Designing an antibody Fv against a DUF3630 family protein

The binder covers a helical surface, the neighbouring strands and a short stretch of loop on a DUF3630 family protein from Chitinophagaceae. Every structure and every effect on binding described here is computed, not measured.

Target sequence: MQTKNGYPEVVLAAPCESSFFYTTADWLRHEIGISFCNKEKQQNSIYWKFYFGTGIIVLKYDPSTGISLCPAQFANATIEEKAAFKMLTDTMEKANVLIS

Starting Fv: VH: QVQLVQSGAEVKKPGASVKVSCKAFGYTFTDYYMHWVRQAPGQGLEWVGWINARNGDTKYAQKFQGRVTMTRDTSISTAYMELSRLRSDDTAVYYCARALHPGDPDEMAVWGQGTMVTVSS VL: DIQMTQSPSSVSASVGDRVTIACRASQDIDHELNWYQQRPGKAPQLLIYAAFILHSGVPSRFSGSGSGTDFTLTINSLQPEDFATYYCQQYYSSATTFGGGTKLEIK

Binder residues carry HC or LC for the heavy or light chain and are numbered sequentially along each chain. Residues without a prefix are the target's: S18, S19, Y22, T23, D26, R29 and H30 lie in helices, K39, K41 and W48 in strands, and S35 in a loop. Each candidate is made from the incumbent, the best design so far.

True or false: HC H101→N/HC D106→Q/LC H31→L is predicted to bind about as well as the starting design? False; it is predicted to bind far worse. In the starting CDR-H3, HC H101 lies against R29 and hydrogen-bonds to it, while HC D106 forms a salt bridge with K39. In CDR-L1, LC H31 hydrogen-bonds to S18 and covers S18, S19 and Y22. The candidate cannot be placed reliably on the target, and no single substitution can be blamed.

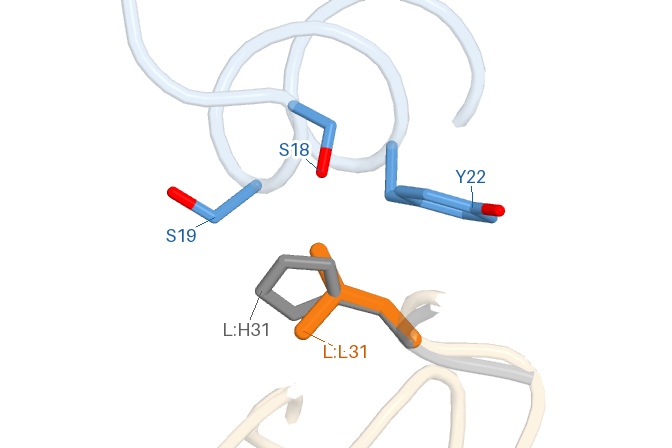
LC H31→L is overlaid on the earlier pose near S18, S19 and Y22, with the old side chain gray, the new one orange and target residues blue. Here and below, any dashes link polar atoms that lie close in one sampled model; a bond that most other predictions lack is treated as absent in the text.

Would HC D104→S bind better or worse than the incumbent? Far worse, by prediction. This CDR-H3 aspartate forms salt bridges with R29 and K39, and with serine no dependable pose emerges. Serine is shorter and neutral, so the loss of charge pairing with this basic patch is the likely cause.

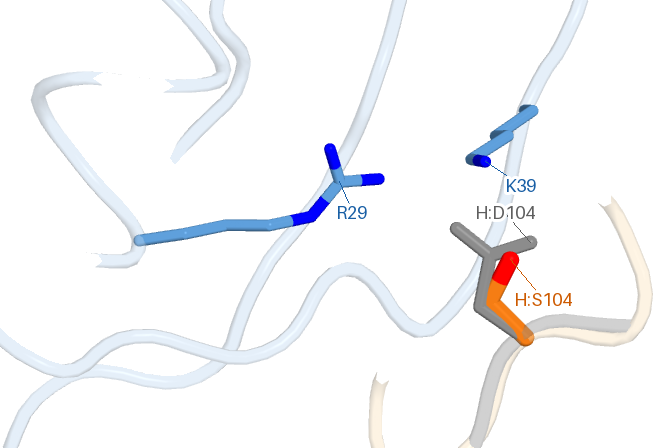
HC D104→S is overlaid on the earlier pose beside R29 and K39.

If HC D104→P/HC D106→Q/LC I53→Q were the only differences, would binding stay the same? No, it is expected to fall sharply. The candidate removes the carboxylates facing R29 and K39, along with the CDR-L2 isoleucine resting against D26. Its placement is uncertain. Lost charge would fit the previous result, though the rigid proline or the LC substitution could also contribute.

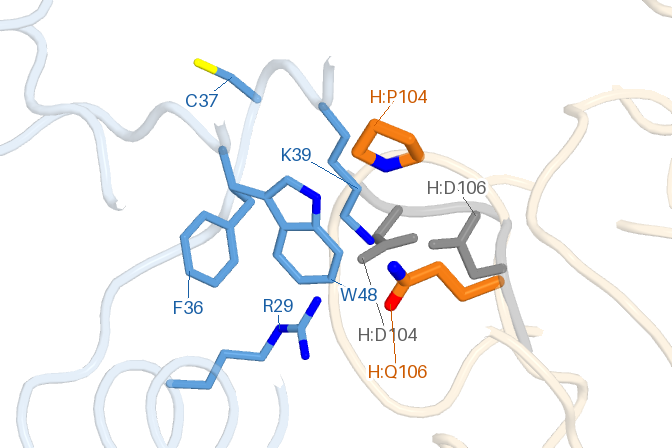
HC D104→P/HC D106→Q is overlaid on the earlier pose near R29, K39 and W48.

Is it true that HC D106→S/LC H31→W binds about as well as the incumbent? No; its computed binding is far weaker. Serine cannot keep the salt bridge to K39, and tryptophan puts a bulkier ring where histidine meets S18, S19 and Y22. Either could hurt, and there is no trustworthy pose to show which.

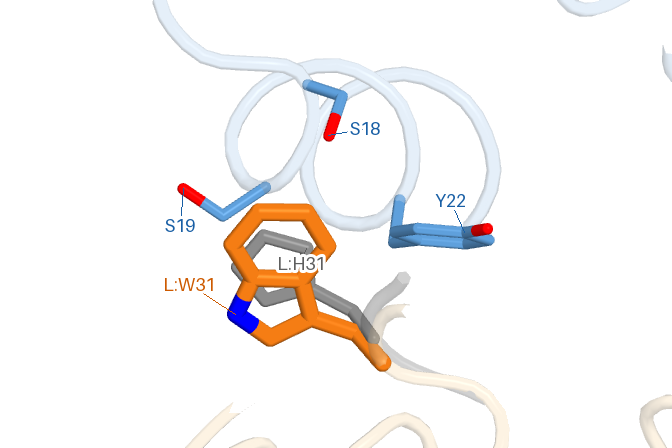
LC H31→W is shown with S18, S19 and Y22.

Does LC F52→R strengthen or weaken binding? It greatly weakens predicted binding. The CDR-L2 phenylalanine lies against S19, whereas the arginine variant has no settled position. A flat, nonpolar ring probably suits this helix surface better than a flexible, charged chain.

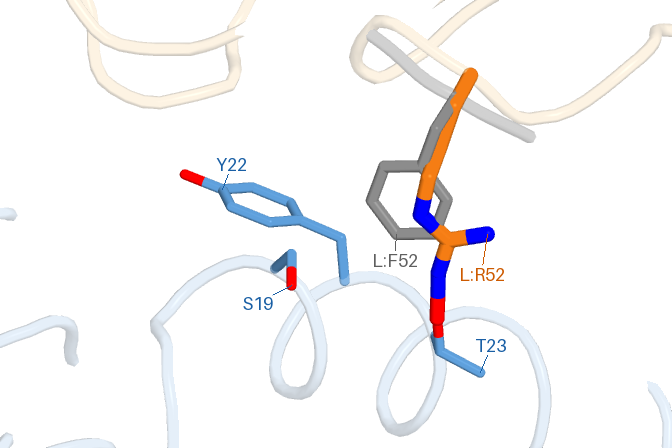
LC F52→R is shown with S19, Y22 and T23.

With LC H31→D as the sole change, would binding hold steady? No, modelled binding drops steeply. The ring covering S18, S19 and Y22 gives way to a small carboxylate, and the pose becomes unreliable. Aspartate presumably offers too little packing surface and is costly to bury against these uncharged residues.

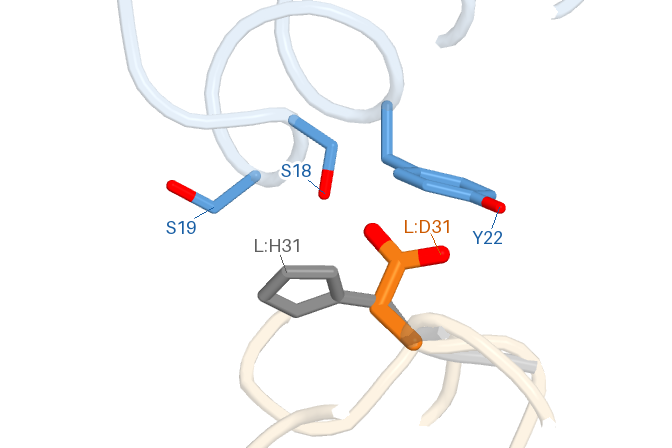
LC H31→D is overlaid on the earlier pose beside S18, S19 and Y22.

True or false: LC Y49→I/LC A95→P and the incumbent bind about equally? False; the candidate is predicted to bind better, and both substitutions carry forward. The framework residue LC Y49 packs against D26 and hydrogen-bonds to it, while isoleucine only grazes it. LC position 95, in CDR-L3, makes no lasting target contact before or after. The contacts do not explain this gain.

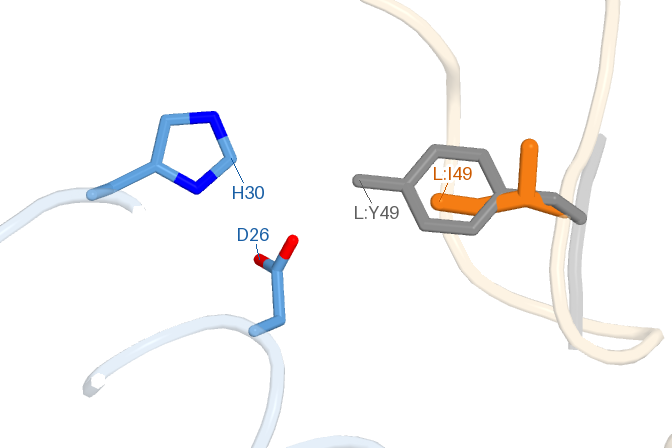
LC Y49→I is shown with D26 and H30.

Would HC H101→M/LC H31→Y/LC E32→L bind better or worse than the new incumbent? Better, according to the prediction, so all three substitutions are kept. HC M101 leans on R29 as histidine does. LC Y31 gives up S18 but stays against S19 and Y22. Next to it in CDR-L1, LC L32 loses glutamate's hydrogen bond to Y22 and salt bridge with K41, and nestles against Y22 and W48, aromatic partners that plausibly suit leucine.

The surrounding contacts shift too. LC D30 leaves S18 and pairs with K41, HC E107 pairs with R29 as HC D104 lets it go, the HC P102 backbone hydrogen-bonds to S35, and LC Y92 comes off K41. The credit belongs to the set as a whole.

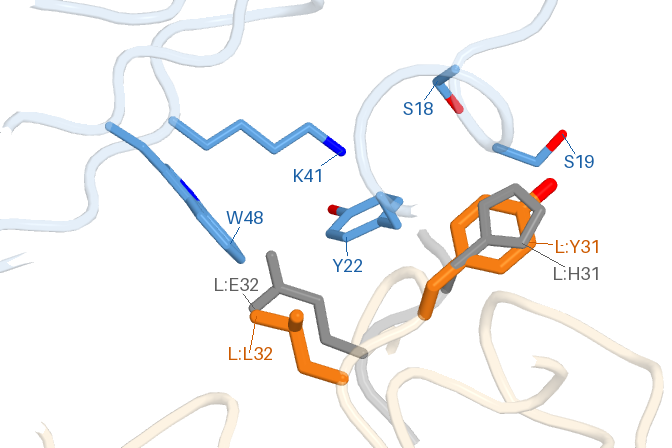
LC H31→Y/LC E32→L is shown with S18, S19, Y22, K41 and W48.

If LC D30→E were the only difference, would binding remain the same? No, it is predicted to decrease. The CDR-L1 aspartate forms a salt bridge with K41. Glutamate still touches K41 but loses that bridge and hydrogen-bonds to Y22. Elsewhere, LC A50 and LC I53 come off Y22, HC D104 switches from K39 to R29, and the HC G103 backbone gains a hydrogen bond to S35. Since the charge is unchanged, side-chain length seems to matter here.

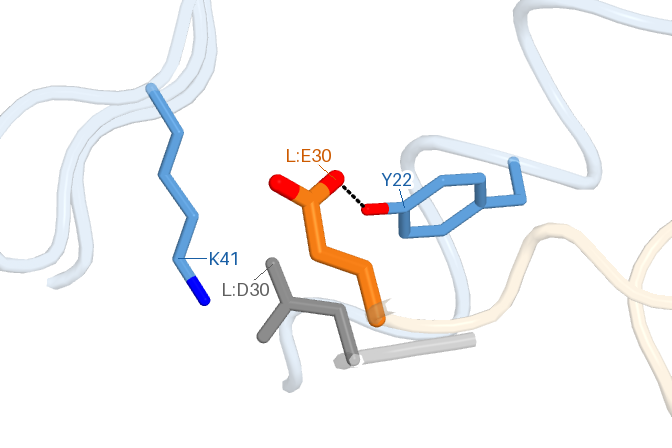
LC D30→E is shown with Y22 and K41.

Is it true that HC E107→T/LC I53→V roughly matches the incumbent? No; its expected binding is far poorer. Threonine removes a CDR-H3 charge paired with R29, and valine shortens a side chain lying against Y22 and D26. The pose is unresolved, and the two effects cannot be separated.

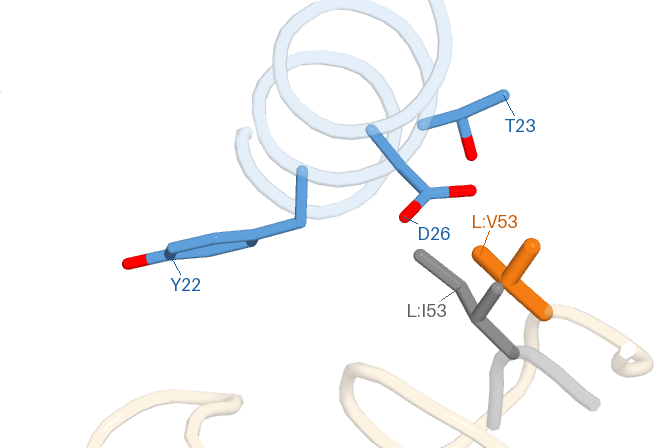
LC I53→V is shown with Y22, T23 and D26.

Would HC M101→Y bind more or less tightly than the incumbent? More tightly, as modelled, and it becomes the incumbent. Methionine rests only on R29, while tyrosine spreads across D26, R29 and H30 and hydrogen-bonds to D26. A broad ring with a polar tip appears well matched to this part of the helix. HC D104 and HC D106 also gain salt bridges to R29, although HC D104 releases K39, and LC A50 and LC I53 leave Y22.

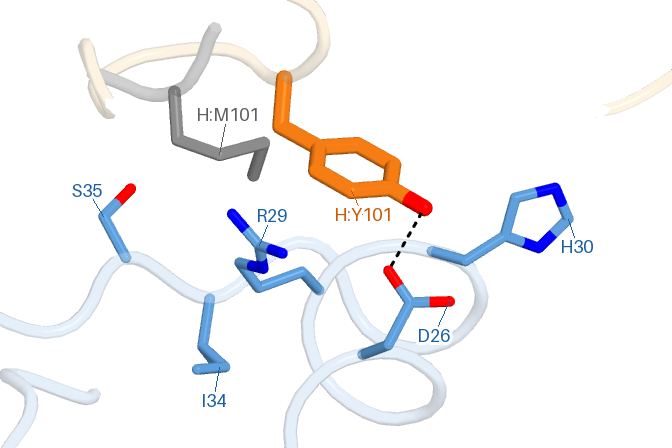
HC M101→Y is shown with D26, R29 and H30.

Would binding be unchanged by HC D104→Y/LC Y31→L? No, computed binding falls a long way. The candidate replaces an acid paired with R29 and a ring lying on S19 and Y22, and it has no convincing placement. Both losses resemble earlier setbacks, but neither is isolated here.

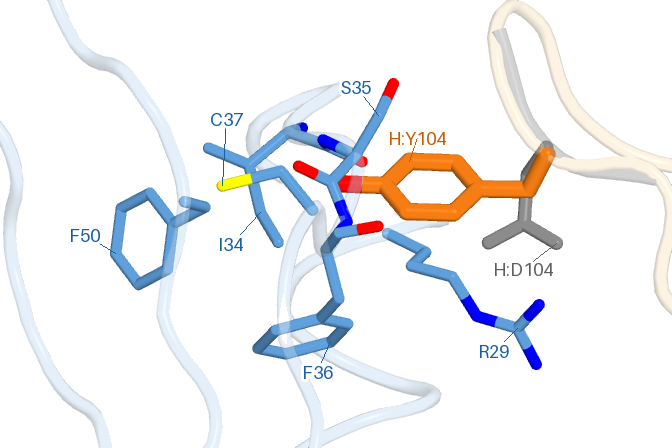
HC D104→Y is overlaid on the earlier pose near R29, S35 and F36.

True or false: HC D104→Q/HC D106→Y binds about as well as the incumbent? False; the prediction is far worse. Both aspartates pair with R29, and HC D106 also reaches K39. Their neutral replacements can hydrogen-bond but cannot balance positive charge, which may be why no reliable pose is found.

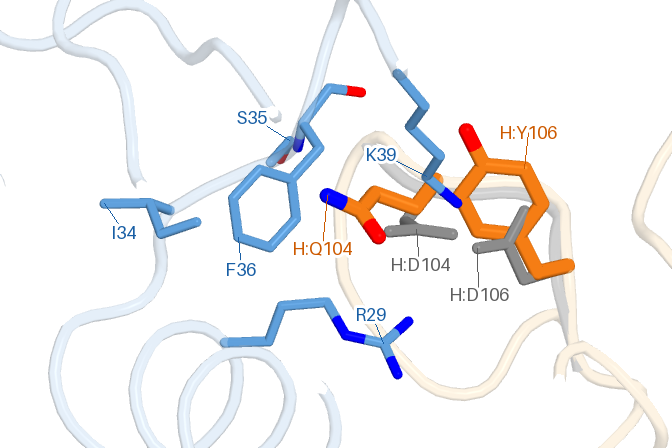
HC D104→Q/HC D106→Y is overlaid on the earlier pose near R29 and K39.

Does HC Y101→N/HC G103→P/LC Y31→H improve or impair binding? It severely impairs predicted binding. Asparagine lacks the ring that spans D26, R29 and H30. Proline replaces a flexible CDR-H3 glycine that only brushes S35, and histidine returns to the position facing S19 and Y22. The new contacts are too uncertain to read, so lost packing and an altered loop shape are only possibilities.

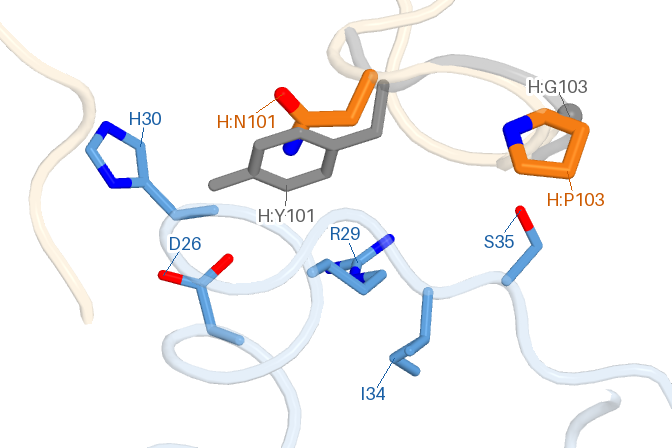
HC Y101→N/HC G103→P is overlaid on the earlier pose near D26, R29, H30 and S35.

If HC Y101→Q/LC L32→W were the only differences, would binding stay level? No, it is expected to decrease greatly. Glutamine keeps R29 but loses D26 and H30. Tryptophan retains Y22 and W48, adds K39 and hydrogen-bonds to Y22. LC D30 and LC A50 also engage Y22, and HC D104 regains K39, but HC D104 and HC D106 lose R29 and HC P102 loses S35. The new contacts apparently cannot make up for the disturbed CDR-H3, whichever substitution disturbs it.

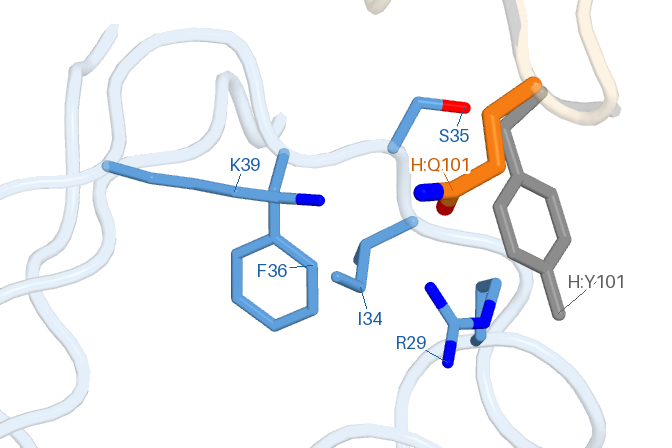
HC Y101→Q is shown near R29, S35 and K39, with the old binder overlaid on the new pose.

The best design overall carries HC H101→Y/LC H31→Y/LC E32→L/LC Y49→I/LC A95→P. It is predicted to bind far better than the start, with a confidently modelled interface.

Final Fv: VH: QVQLVQSGAEVKKPGASVKVSCKAFGYTFTDYYMHWVRQAPGQGLEWVGWINARNGDTKYAQKFQGRVTMTRDTSISTAYMELSRLRSDDTAVYYCARALYPGDPDEMAVWGQGTMVTVSS VL: DIQMTQSPSSVSASVGDRVTIACRASQDIDYLLNWYQQRPGKAPQLLIIAAFILHSGVPSRFSGSGSGTDFTLTINSLQPEDFATYYCQQYYSSPTTFGGGTKLEIK

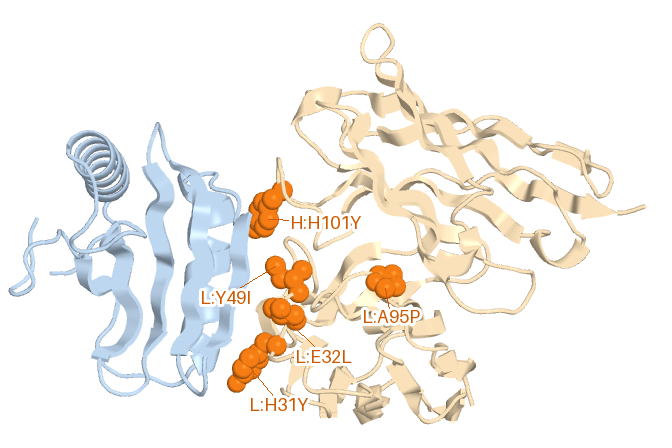
The whole final complex is shown with the target pale blue, the binder pale orange and side chains that differ from the start as orange spheres.

Against this target, the predictions favor an acidic CDR-H3, with HC D104, HC D106 and HC E107 around R29 and HC D106 also reaching K39. They favor tyrosine at HC position 101 to span D26, R29 and H30, with the HC P102 backbone meeting S35. On the light chain they favor the short acid LC D30 at K41, the rings of LC Y31 and LC F52 over S19 and Y22, and the nonpolar LC L32 against Y22 and W48. Support for HC D106, HC E107, LC Y31 and LC L32 comes only from combined substitutions, as does the unexplained benefit of LC I49 with LC P95. The predictions argue against neutralizing the CDR-H3 acids, putting charged residues in place of the rings over S19, or lengthening LC D30, and more tentatively against exchanging HC Y101 for a smaller amide.